The target was an AraC-type DNA-binding protein from Bacteroidota.

Target sequence: MAIPQKIITRKDEITAKFFDLLERHFEEILSGKCDKMYKIKDFAALLFIHPTHFSNTIKLTTGYSPCHFAEERTMVEARKMLSETPLSIAEISYKLTFNEPTNFTKFFKSFEGVTPKQFRKKL

Starting minibinder: SKIRLNRRERMELFYRLFRKLKRVFAELRATDDEEEAERLSRKVKRIIAMMADALVGAPVEELLN

Every structure here was predicted, and every binding outcome was inferred from those models rather than measured.

## Mutant 1: A52L

A52L, in the binder's second helix, ranked lower than the starting design, which served as the first reference. The alanine had rested against target Y64 and F69, whereas the mutant could not be placed reliably. Leucine is also hydrophobic, so the likely problem was size: a spot that fits a methyl group may have no room for more.

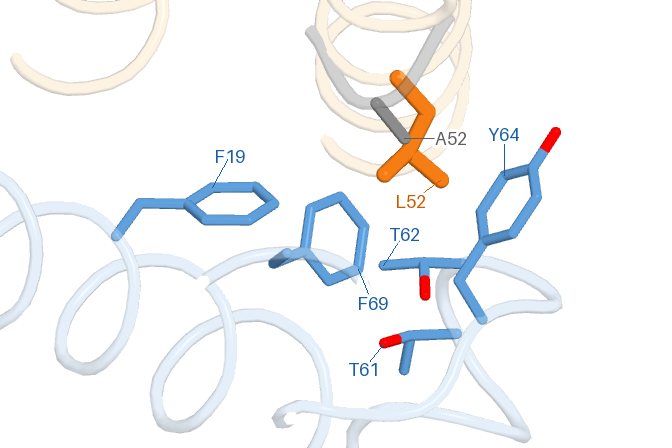
A52L overlaid on the reference pose, with the old side chain gray, the new one orange, and target residues including T62, Y64 and F69 blue. Only one of the repeated predictions is pictured each time, with dashes for its possible hydrogen bonds; the text counts only contacts that most of the models share.

## Mutant 2: I48S

The helix 2 substitution I48S was predicted to weaken binding. Isoleucine had packed against target D12 and T15, and with serine the binder's position became uncertain. Even polar residues offer carbon atoms to pack on, and serine was probably too small and polar to cover them.

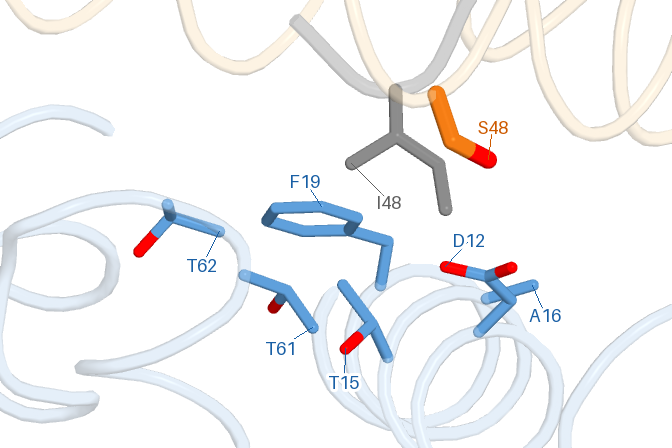
I48S among target residues including D12, T15, A16 and F19.

## Mutant 3: M51R

Predicted affinity decreased with M51R, also in helix 2. Methionine had lain against the ring of target F19, a good match for a flexible, nonpolar chain. The mutant gave no trustworthy binding geometry, possibly because burying a charge there was too costly.

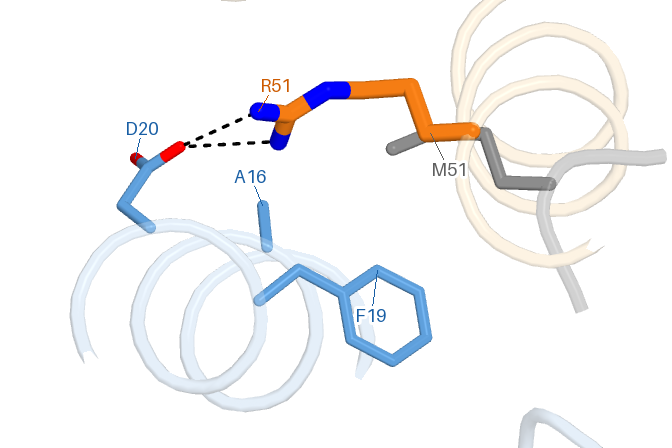
M51R beside target A16, F19 and D20.

## Mutant 4: L55R

L55R, farther along helix 2, was expected to hurt. Leucine had contacted target F69 and R73, and no dependable pose emerged without it. Arginine presumably spoiled a close hydrophobic fit while bringing positive charge near target R73.

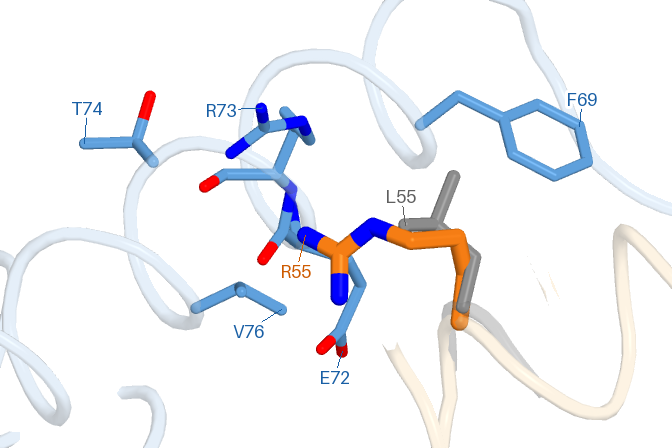
L55R superimposed on the reference pose, near target F69, E72, R73 and V76.

## Mutant 5: Y15Q

Y15Q, in helix 1, ranked about level with the reference and was not kept. Tyrosine had hydrogen-bonded to target E23 and R73 and packed against E23, while glutamine only grazed R73. Those bonds apparently added little, as can happen when water is an equally good partner.

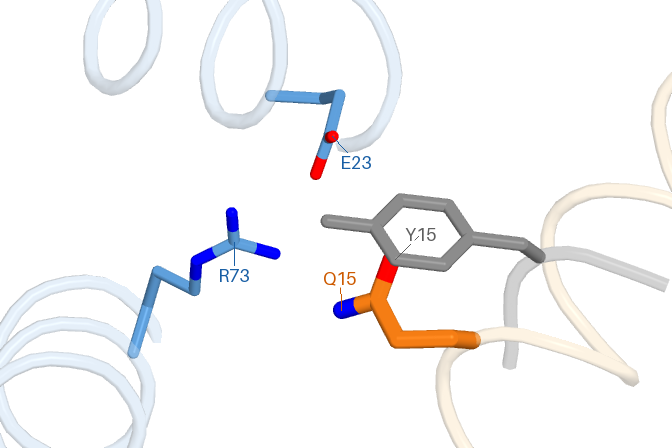
Y15Q with target E23 and R73.

## Mutant 6: E38R

With E38R in helix 2, the modelled interface improved greatly, and this mutant became the reference. Glutamate had packed against target Q5, but arginine made no consistent contact. Elsewhere, binder R7 left target R79 and formed a salt bridge with target E84.

The local contacts did not explain the gain. Reversing the charge may have suited a target surface carrying acidic residues such as D12 and E13.

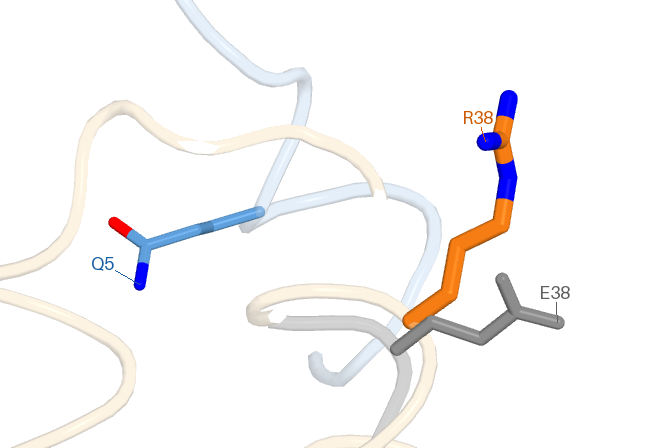
E38R next to target Q5.

## Mutant 7: F14S

F14S ranked far lower than the new reference. This helix 1 phenylalanine had covered target F19 and E23, and serine found no lasting partner. Other interactions went too, including the hydrogen bond from binder Y15 to target E23 and the salt bridge from binder R7 to target E84. The ring probably both buried nonpolar surface and helped seat the helix.

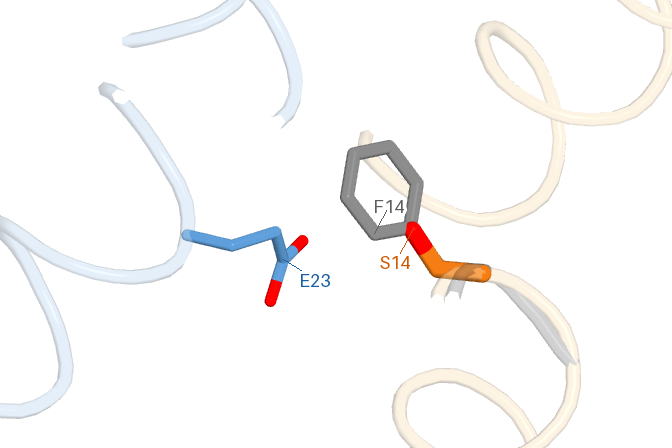
F14S near target E23, with the reference binder laid onto the mutant's pose.

## Mutant 8: D53T

The modelled interface deteriorated sharply with D53T in helix 2. Aspartate had only brushed target Y64, and threonine held no contact at all. However, binder A52 also came away from target Y64, binder V56 from target F69, and binder R7 from target E84. The damage may have been indirect, since β-branched threonine sits less comfortably in a helix and could have shifted its neighbours.

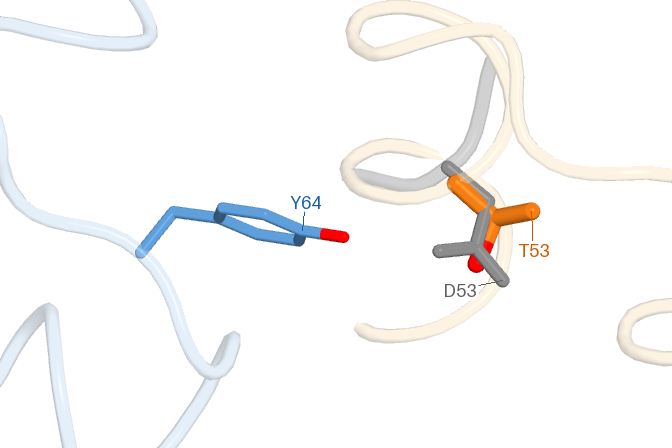
D53T alongside target Y64.

## Mutant 9: V56N

V56N was predicted to weaken binding severely. This helix 2 valine had nestled among target Y64, H68, F69 and E72, and the mutant's placement was too uncertain to interpret. Asparagine is similar in size, which suggested that its polar amide was a poor match for the largely aromatic patch.

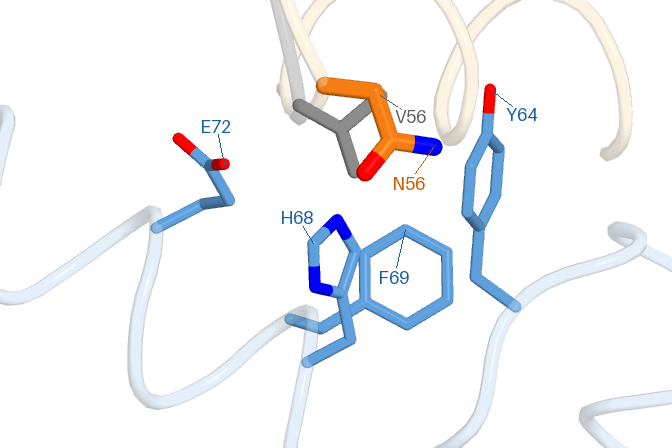
V56N overlaid on the reference pose, with target Y64, H68, F69 and E72.

## Mutant 10: A49K

Predicted affinity increased with A49K, which joined E38R in the reference. Alanine had made no regular contact from its place in helix 2, but lysine reached the backbone of target T62 and formed a hydrogen bond. Its long chain and terminal amine are well suited to finding an exposed carbonyl. Binder R7 also moved from target K80 and E84 to target R79 and E112, so the new bond may not have been the whole explanation.

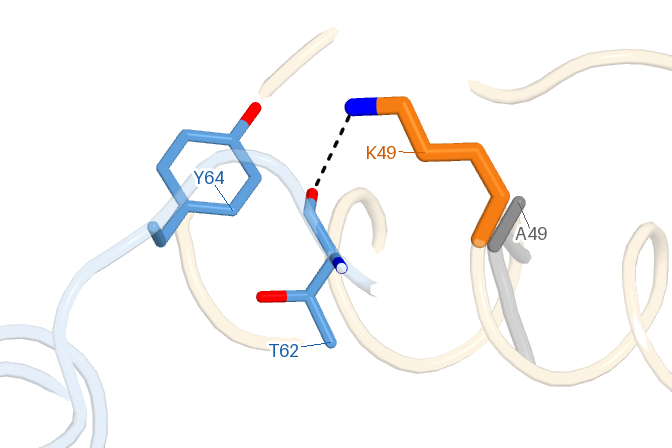
A49K with target T62 and Y64.

## Mutant 11: L28K

L28K, in helix 1, was expected to hurt considerably. Leucine had no persistent target contact in the reference, and lysine merely skimmed target T9. Binder R7 lost its salt bridge to target E112 and, along with binder R8, paired with target E84.

The R7 bridge to target E84 had now appeared in both a large gain and a large loss, making it a poor guide. The contacts left this result unexplained, although leucine may have helped hold the binder's own helices together.

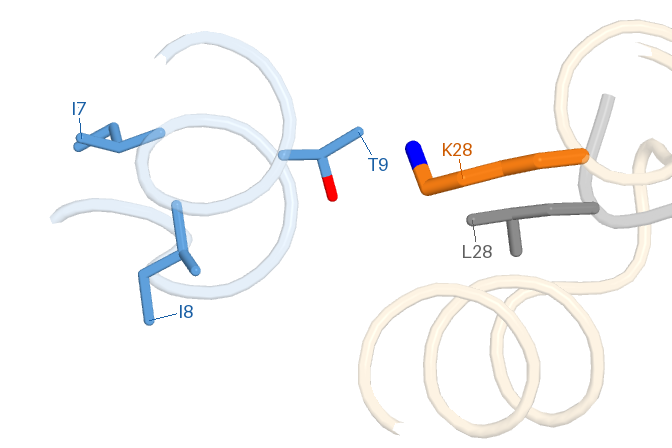
L28K near target I7, I8 and T9.

## Mutant 12: R29Y

R29Y left predicted affinity essentially unchanged, so the reference stood. The helix 1 arginine had made only glancing contact with target E13, whereas tyrosine hydrogen-bonded to it and packed against target I8. Binder E34 also met target I7, but binder R7 lost target E112 and binder I48 lost target T61. The gains and losses may have cancelled.

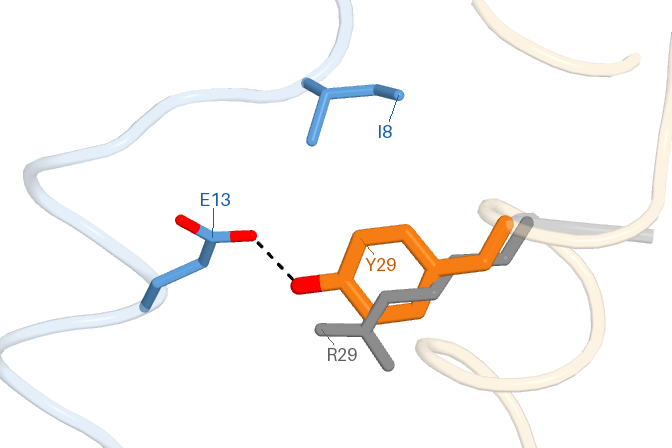
R29Y beside target I8 and E13.

## Mutant 13: F18Q

F18Q, in helix 1, was predicted to strengthen binding and was carried into the reference. Phenylalanine had leaned on target F19 and D20. Glutamine hydrogen-bonded to D20 instead, and binder K22, a turn away, gained a salt bridge to the same aspartate. A carboxylate generally prefers hydrogen-bond donors and positive charge to a nonpolar ring, which plausibly outweighed the lost packing.

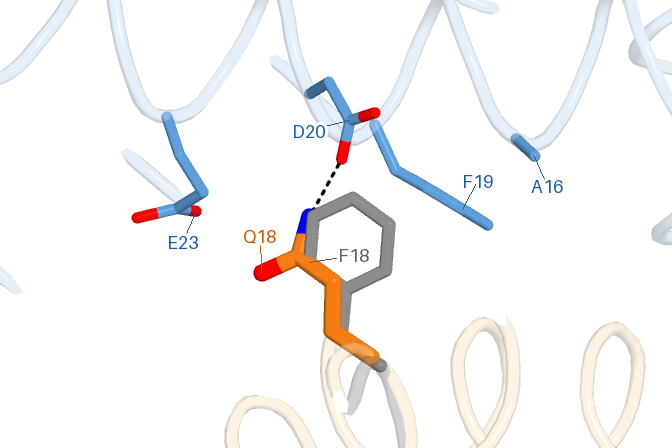
F18Q among target A16, F19, D20 and E23.

## Mutant 14: E34Q

E34Q ranked about the same as the reference and was not retained. Neither side chain engaged the target consistently from this helix 2 position. Removing a negative charge from the binder was evidently not enough to help here.

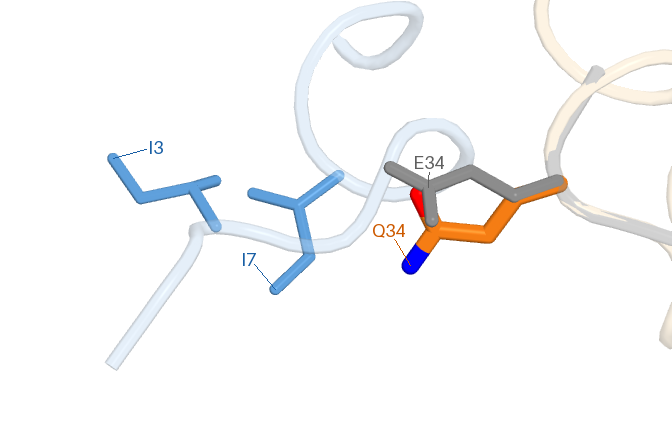
E34Q with target I3 and I7.

## Mutant 15: Y15H

The modelled interface neither improved nor deteriorated appreciably with Y15H, and tyrosine stayed. Histidine kept the hydrogen bond to target E23 but not the one to target R73, while binder Q18 gained a bond to the backbone of target F19. Together with Y15Q, this suggested that the helix 1 site tolerated quite different polar side chains.

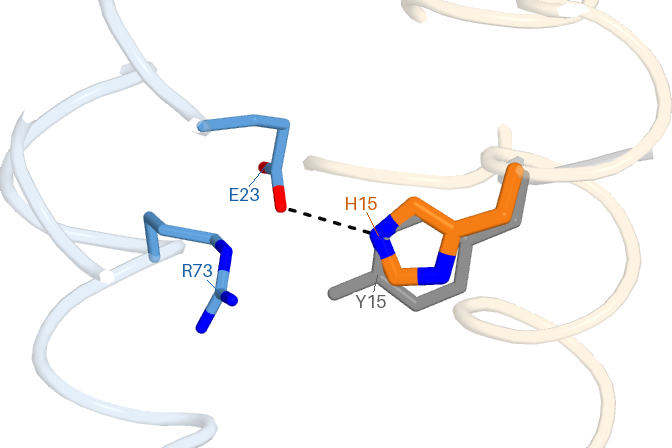
Y15H next to target E23 and R73.

## Mutant 16: L55V

Predicted affinity decreased steeply with L55V in helix 2. Leucine had spanned target F69 and R73, but valine reached only F69. In helix 1, binder K22 lost its salt bridge to target D20, and binder F25 came off target A16. Since arginine had also ranked lower here, the site seemed to need leucine's reach and shape as well as its nonpolar character.

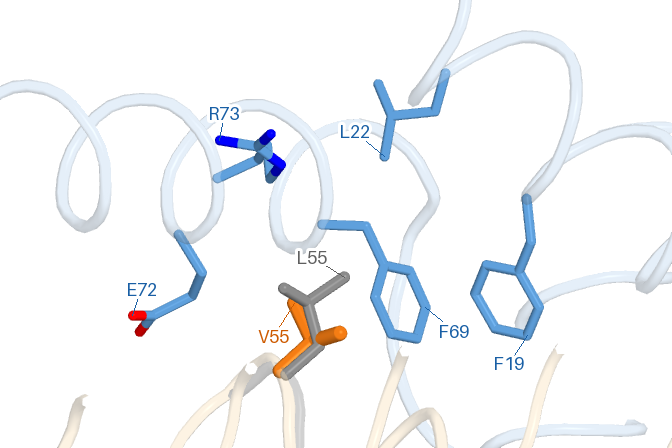
L55V among target residues including F19, F69 and R73.

## What the predictions favored

The best design combined F18Q, E38R and A49K. It ranked far higher than the start, and its interface was modelled with confidence.

Final minibinder: SKIRLNRRERMELFYRLQRKLKRVFAELRATDDEEEARRLSRKVKRIIKMMADALVGAPVEELLN

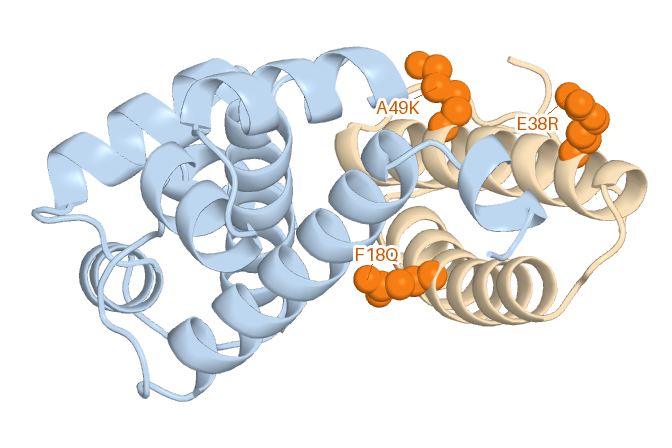
The final complex, with the target pale blue, the binder pale orange, and the side chains from F18Q, E38R and A49K as orange spheres.

The predictions favored a closely fitted hydrophobic core. Binder F14 and M51 supplied large nonpolar side chains against target F19, and binder I48 covered target D12 and T15. Around target Y64 and F69, the preferred binder residues were a small alanine at 52, a full-length leucine at 55 and a nonpolar valine at 56.

Around that core, the models preferred a hydrogen-bonding amide at binder position 18 facing target D20, a long donor at 49 reaching the backbone of target T62, and arginine over glutamate at 38. Binder positions 15, 29 and 34 accepted the substitutions tried without benefiting from them.

The changes to avoid, on these predictions, were polar or charged residues in the core, extra bulk at binder position 52 and a shorter chain at 55. Binder L28 and D53 were also better kept than replaced by lysine and threonine, respectively, despite making little direct contact when they were tested.